# Side-chain swaps in a minibinder against type II secretion system protein I

The target is type II secretion system protein I from Aquisalinus.

Target sequence: MAILSTAIAGALVLMTNQVSAAGDIERRLVAGIVAENVLVEAMASPAPPDLGTETGVEQMGGTDWAWSRVTAETPVESMVRISVDVREEGGEQVIRSLTAFKAVQ

Starting binder: SPEETIYLDVPDDYDGPKVPAILVIRSVDKDTGEVRIRTVIFKVPEDMPMSEAADIAFEILARFMEAEPNATYSAVLEVLDNANQ

Predicted complex (target, then binder):
């Protein structure tokens, strides 16, 4: 829990300091919350993650957000990589992306 | 459990613009249960794909795992300004 909160808080502060347009900041913030929710679900699960891709849609802030979560092997057998991309539904541009590494034992 | 921030230079031949990447590493000692959190900040080319940045992040994580093998690891990576304003 604390590890995810620290990384996401740091990212949001840096992005806010570089972006002055309120609408773009809000959009990226909301997409980031979606990405965090999707990632935390996989990180917090006691079950070993299934390799492969899951997709879904989450409505937040008046927008439907399409997300994808890919779980893949790493060179270390006891560890997987989990990557989450979030875009507006119907859009092609990834608005936010997070990657995690999780021990599987 | 101590928390540390480490700024790491990742060597490369790239001399264009770079952006920060933040890798937060959590380890739990298998014998004591002590939790350590280390935040590694490094730079990557501005236009680097996330998958390639994740490969670099994994190499960094692997160094911690090799140095302190009696712990369970997890980590989270975000590359700042990849979705660039």
């Amino acid at each position: 829990m604390a590890i995810l909160s620290t990384a996401i808080a740091g990212a949001l502060v840096l992005m806010t300091n570089q972006v002055s347009a309120a609408g773009d900041i809000e959009r990226r913030l909301v997409a980031g919350i979606v990405a965090e929710n999707v990632l935390v679900e996989a990180m917090a699960s006691p079950a070993p993650p299934d390799l492969g891709t899951e997709t879904g849609v989450e409505q937040m802030g008046g927008t439907d957000w399409a997300w994808s979560r890919v779980t893949a092997e790493t060179p270390v057998e006891s560890m997987v990589r989990i990557s989450v991309d979030v875009r507006e539904e119907g859009g092609e541009q990834v608005i936010r992306s997070l990657t995690a590494f999780k021990a599987v034992q | 459990s101590p928390e540390e921030t480490i700024y790491l230079d990742v060597p490369d031949d790239y001399d264009g613009p770079k952006v920060p990447a933040i890798l937060v590493i959590r380890s739990v000692d298998k014998d004591t249960g002590e939790v350590r959190i280390r935040t590694v900040i490094f730079k990557v080319p501005e236009d680097m794909p996330m998958s390639e940045a994740a490969d670099i992040a994994f190499e960094i994580l692997a160094r911690f795992m090799e140095a302190e093998p009696n712990a369970t690891y997890s980590a989270v990576l975000e590359v700042l300004d990849n979705a660039n304003q």

All structures and binding outcomes here are computed predictions, and none has been tested by experiment.

## Mutant 1: F58Y

Is F58Y predicted to bind more strongly than the parent, the best design so far?

Result: No, predicted binding weakens, and the parent stays. Phe58, in the binder's first helix, rests against target Thr74, Pro75, Val76 and Phe101. Tyrosine loses the Val76 contact, suggesting that its added hydroxyl suits this largely nonpolar patch poorly.

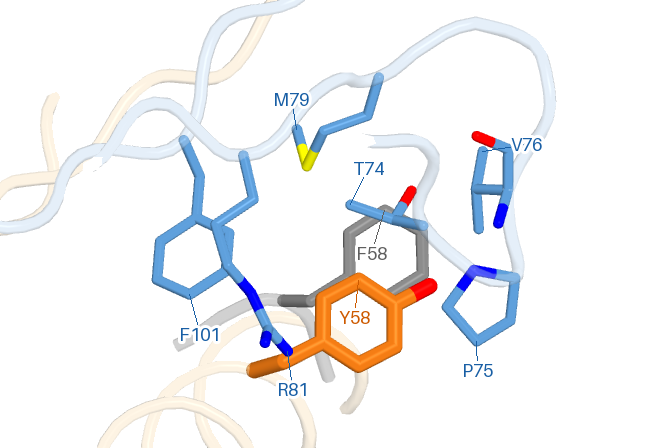
F58Y near target Thr74, Pro75, Val76 and Phe101, with the old side chain gray, the new one orange and target residues blue. Throughout, dashed lines are the polar contacts of just the one model drawn; only those that persist from model to model count as bonds in the text.

## Mutant 2: A75I

After A75I, does the modelled binder attach better?

Result: No, it attaches far less well, and the parent stays. Ala75, in the binder's fourth strand, forms a backbone hydrogen bond with target Phe101. The mutant cannot be placed reliably, perhaps because branched isoleucine crowds the paired strands.

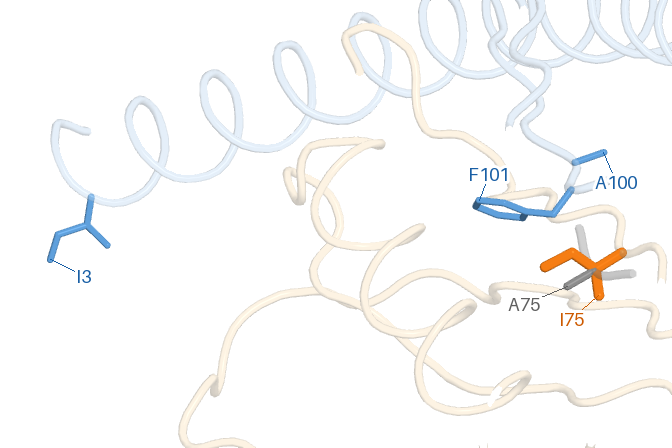
A75I with target Ile3, Ala100 and Phe101.

## Mutant 3: D55V + L61Y + Q85I

Is predicted binding preserved in this mutant?

Result: No, it is greatly reduced, so the swaps are dropped. In the parent's helix, Asp55 forms a salt bridge with target Arg81, and Leu61 lies against target Met79 and Phe101. Terminal Gln85 grazes target Arg28. No dependable binding position emerges. Lost charge pairing or crowding by tyrosine could be responsible.

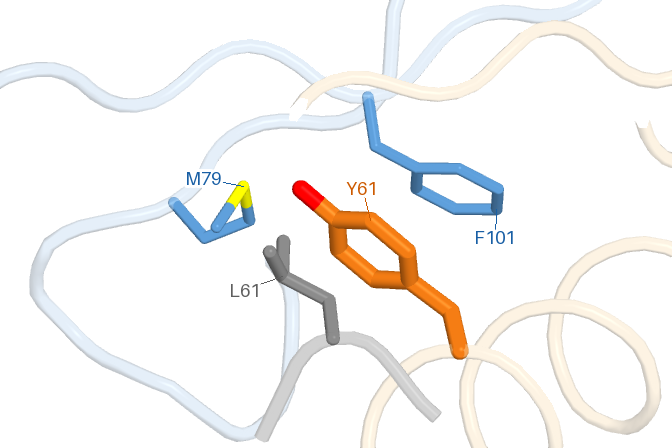
L61Y with target Met79 and Phe101.

## Mutant 4: M50L + Y73W + A83R

Would these swaps be expected to raise or lower binding?

Result: Raise it, most likely, and this mutant becomes the parent. In the helix, Met50 lies against target Ser97 and Leu98, whereas leucine only brushes Ser97. Trp73 keeps the strand's backbone bond to target Ala103. Loop residue 83 trades a hydrogen bond to target Arg28 for faint contact with target Gln93 and Val94. These contacts do not explain the gain, and no swap can be credited alone.

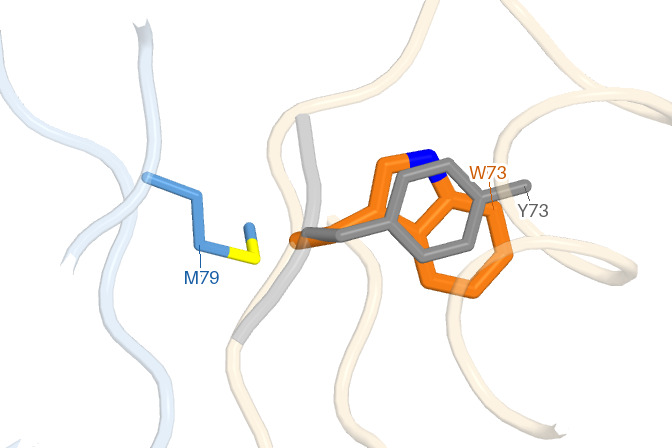
Y73W with target Met79.

## Mutant 5: M65E

Does predicted binding go down after M65E?

Result: Yes, sharply, and the parent stays. Helix residue Met65 nestles against target Met79. Glutamate only skims target Val76 and Met79, and the binder moves. A charged group is probably costly beside these hydrophobic side chains.

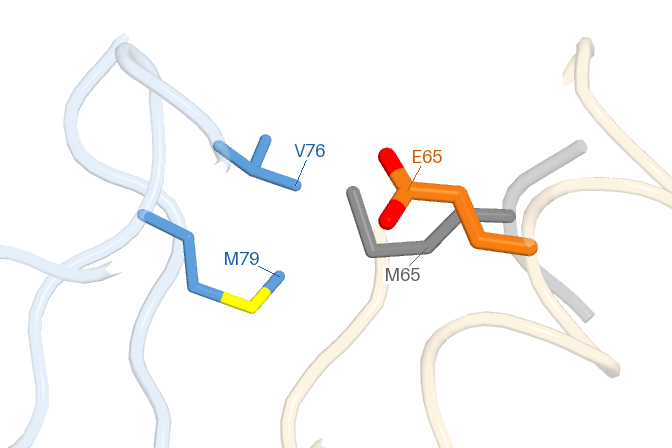
M65E with target Val76 and Met79.

## Mutant 6: S74M + L77H + E78W

Do these strand swaps bring stronger predicted binding?

Result: No, it weakens, so they are dropped. Met74 leans on target Leu4 and Met43, where serine made only light contacts, and His77 keeps the backbone bond to target Thr99. Trp78 still meets target Leu98 but cannot form glutamate's salt bridge with target Arg96, a plausible cost. Binder Phe58 also loses target Met79.

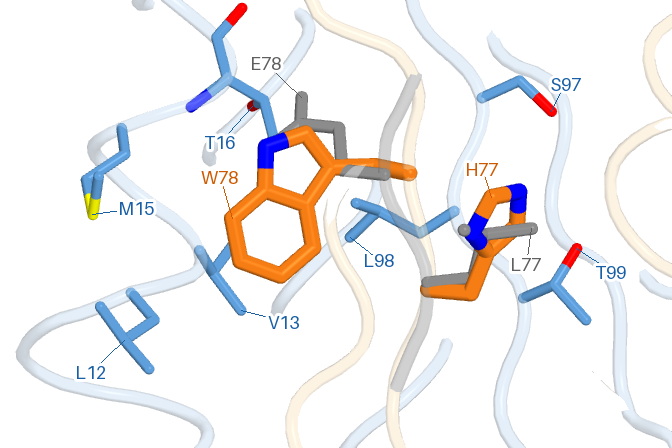
E78W and L77H with target Ser97, Leu98 and Thr99, the old binder laid onto the new pose.

## Mutant 7: F58Y + R83W + N84D

With these swaps, does the modelled binder attach better?

Result: No, it attaches much less well, and the parent stays. The binder shifts, and Tyr58 loses target Val76 and Met79. In the loop, Trp83 settles against target Arg28, while residue 84 has no lasting contact before or after. F58Y is unfavorable alone and probably contributes here.

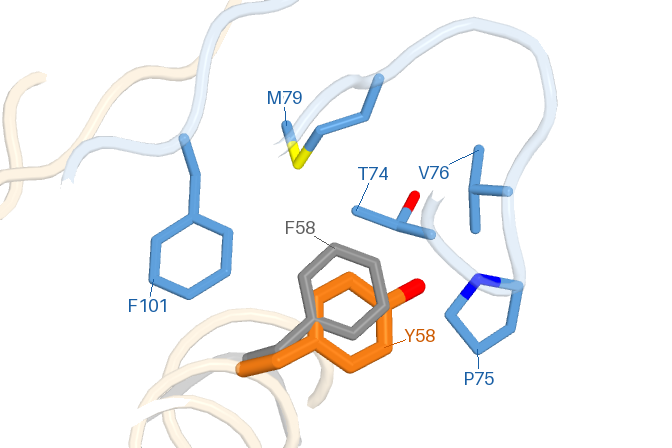
F58Y with target Thr74, Pro75, Val76, Met79 and Phe101.

## Mutant 8: A75I + L77Q + R83V

Does this mutant preserve predicted binding?

Result: No, it falls steeply, and the swaps are dropped. The parent's Ala75 and Leu77 make backbone bonds to target Phe101 and Thr99, but the mutant has no trustworthy placement. A75I does this alone, so little can be learned about the other swaps.

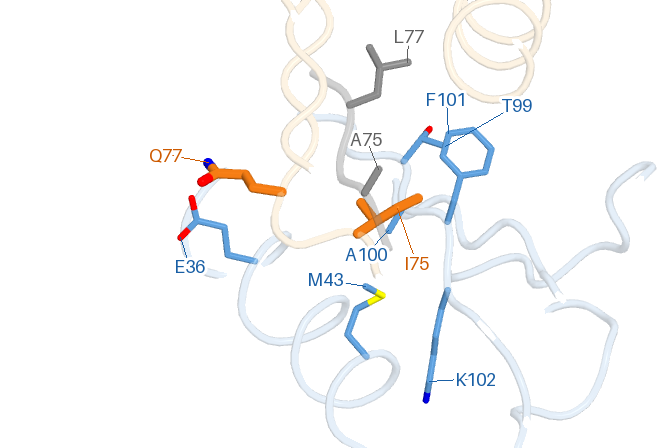
A75I and L77Q with target Thr99, Ala100 and Phe101, the mutant laid onto the earlier design's pose.

## Mutant 9: L50S

Would L50S be expected to raise or lower binding?

Result: Neither; it likely stays about level, and the parent is kept. Serine, like leucine, only brushes target Ser97, suggesting that this position contributes little. The binder shifts, bringing its Ile22 against target Ala11 and Leu14 and its Val24 against target Ile3, without a clear benefit.

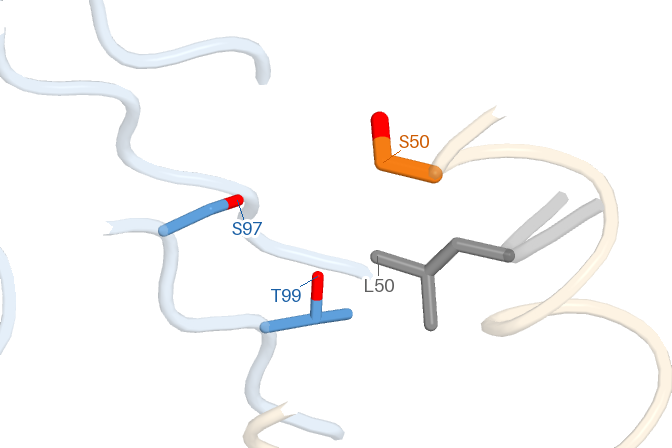
L50S with target Ser97 and Thr99.

## Mutant 10: A75L + L77M + R83H

Does predicted binding fall with these swaps?

Result: Yes, it falls, and the parent stays. Leu75 and Met77 keep their backbone bonds and add side-chain contact with target Phe101 and Thr99, while His83 touches the target only lightly. Binder Arg26 and Leu80 gain target Ala7 and Gln18, but binder Ala57 loses target Phe101. Leu75 may be displacing the helix from that ring.

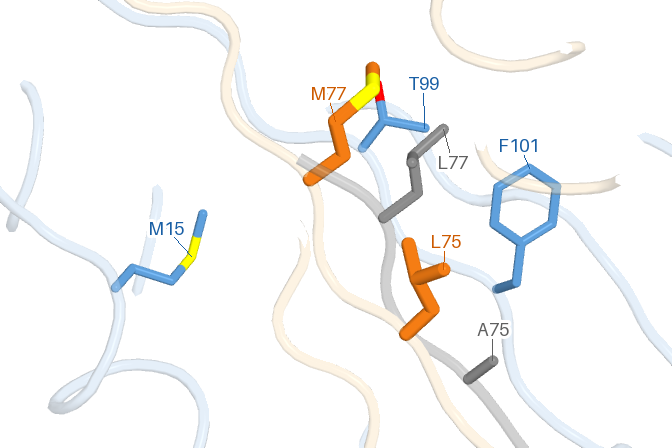
A75L and L77M with target Met15, Thr99 and Phe101.

## Mutant 11: F58W + L61V + A75S

Do these swaps strengthen predicted binding?

Result: No, it weakens greatly, so they are dropped. All three binder positions contact target Phe101 in the parent, and the mutant finds no convincing position. Bulkier tryptophan, shorter valine and polar serine could each disturb the fit around that ring.

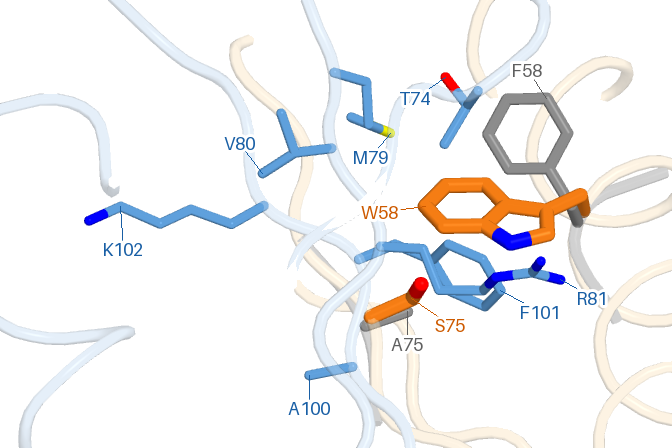
F58W and A75S with target Thr74, Met79 and Phe101, the mutant laid onto the earlier design's pose.

## Mutant 12: L50N + S74M + A75V

Does this mutant attach better in the prediction?

Result: No, far less well, and the parent stays. Asn50 hydrogen-bonds to target Ser97, Met74 meets target Leu4, Ala7, Ile8 and Met43, and Val75 presses against target Phe101. However, the binder moves and its Trp73 loses the backbone bond to target Ala103. The new contacts seem a poor trade for intact strand pairing.

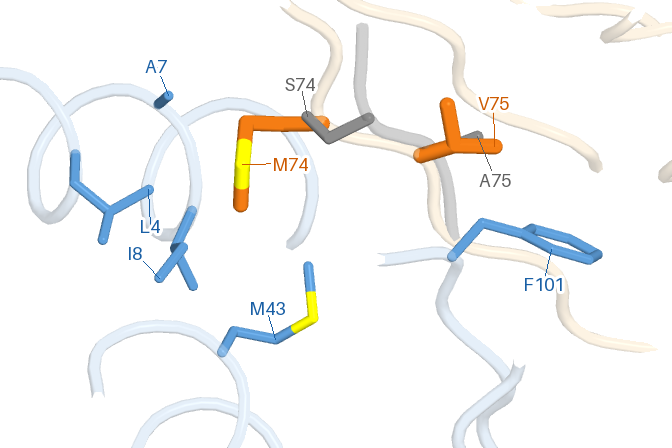
S74M and A75V with target Leu4, Ala7, Ile8, Met43 and Phe101, the old binder laid onto the new pose.

## Mutant 13: F58V + W73F + E78P

Is predicted binding preserved with these swaps?

Result: No, it is reduced, and they are dropped. Val58 loses target Pro75, while Phe73 keeps the backbone bond to target Ala103. Pro78 gives up the salt bridge to target Arg96 and scarcely reaches target Leu98. The binder shifts, its Met65 exchanging target Met79 for Val76 and Ala103. Proline, uncharged and ill suited to strands, is a reasonable suspect.

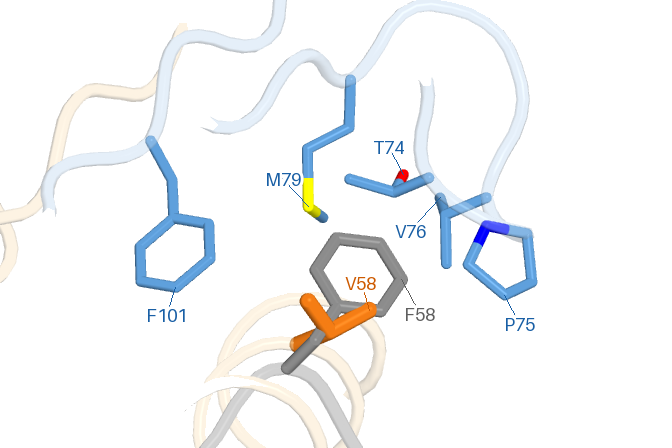
F58V with target Thr74, Pro75, Val76, Met79 and Phe101.

## Mutant 14: A75N

Should A75N be expected to raise or lower binding?

Result: Lower it considerably, most likely, so the parent stays. Asn75 lies against target Phe101 and hydrogen-bonds to its backbone, but the original backbone-to-backbone bond disappears. The binder moves, and its Ala57 loses that ring. The side-chain amide may compete with strand pairing.

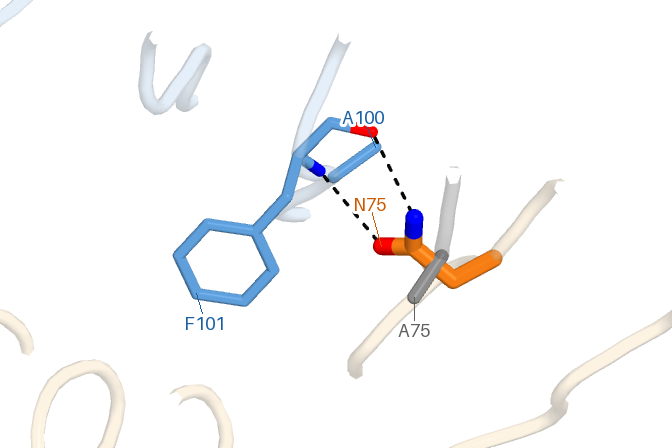
A75N with target Ala100 and Phe101.

## Mutant 15: E78D

Does predicted binding go down after E78D?

Result: No, it goes up, and this mutant becomes the parent. Aspartate keeps both the salt bridge with target Arg96 and the contact with target Leu98. The unchanged contacts leave the gain unexplained, though a shorter, less flexible side chain may hold the charge in place more easily.

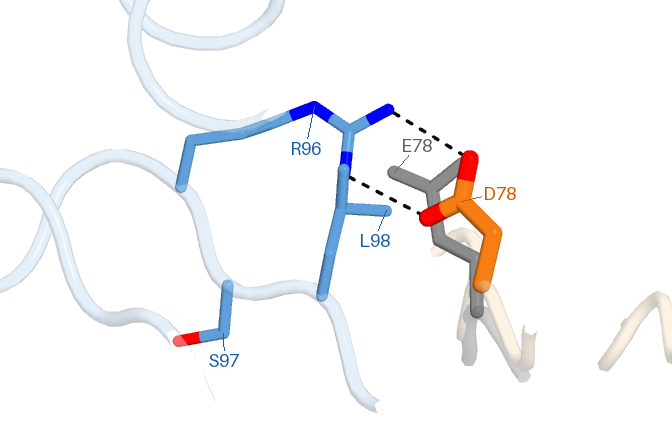
E78D with target Arg96, Ser97 and Leu98.

## Mutant 16: V24T + F58L + L80P

Do these swaps bring stronger predicted binding?

Result: Yes, and they are kept. Residue 24, in the binder's second strand, has no lasting target contact either way. Leu58 retains target Thr74, Val76 and Phe101 but releases Pro75 and Met79, while binder Leu61 and Met65 pick up target Met79 and Val76. In the loop, Pro80 gains a backbone hydrogen bond to target Arg28, and Gln85 bonds to the backbone of target Ser97. Binder Leu77 loses side-chain contact with target Thr99. Helix repacking and loop anchoring may both help, but their effects cannot be separated.

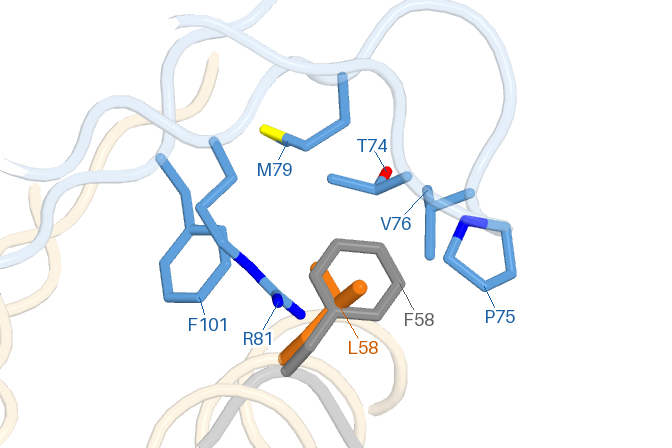
F58L with target Thr74, Pro75, Val76, Met79, Arg81 and Phe101.

## The final design

Mutant 16 is the best overall, carrying V24T + M50L + F58L + Y73W + E78D + L80P + A83R. Its interface is confidently modelled, and it is predicted to bind far better than the starting binder.

Final binder: SPEETIYLDVPDDYDGPKVPAILTIRSVDKDTGEVRIRTVIFKVPEDMPLSEAADIALEILARFMEAEPNATWSAVLDVPDNRNQ

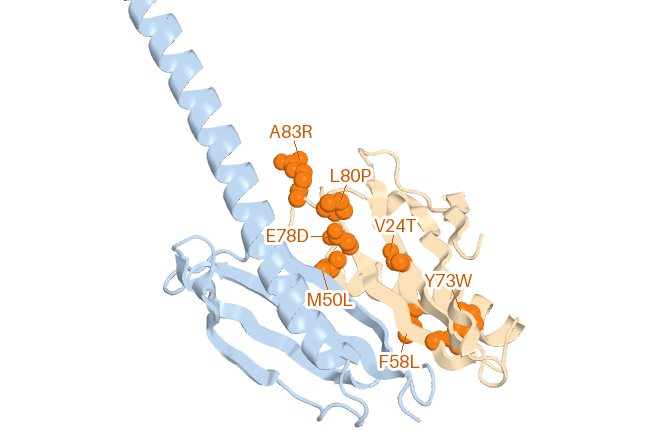
The final complex, with the target pale blue, the binder pale orange and side chains that differ from the start as orange spheres.

## What this target wants from a binder

The predictions favor a strand whose backbone at binder positions 73, 75 and 77 pairs with target Ala103, Phe101 and Thr99. Alanine is preferred at 75, where every mutant with a replacement fares worse.

They also favor a hydrophobic helix face, with binder Ala57, Leu58, Leu61 and Met65 covering target Val76, Met79 and Phe101. Leucine or phenylalanine suits 58, while position 50 is more forgiving.

Acidic side chains complete the interface, with binder Asp55 facing target Arg81 and Asp78, preferred to glutamate, facing target Arg96. The loop at binder Pro80 may add an anchor to target Arg28.

The predictions argue against tyrosine at 58, glutamate at 65 and larger side chains at 75. Less directly, they discourage giving up either salt bridge, or gaining side-chain contacts at the expense of strand pairing.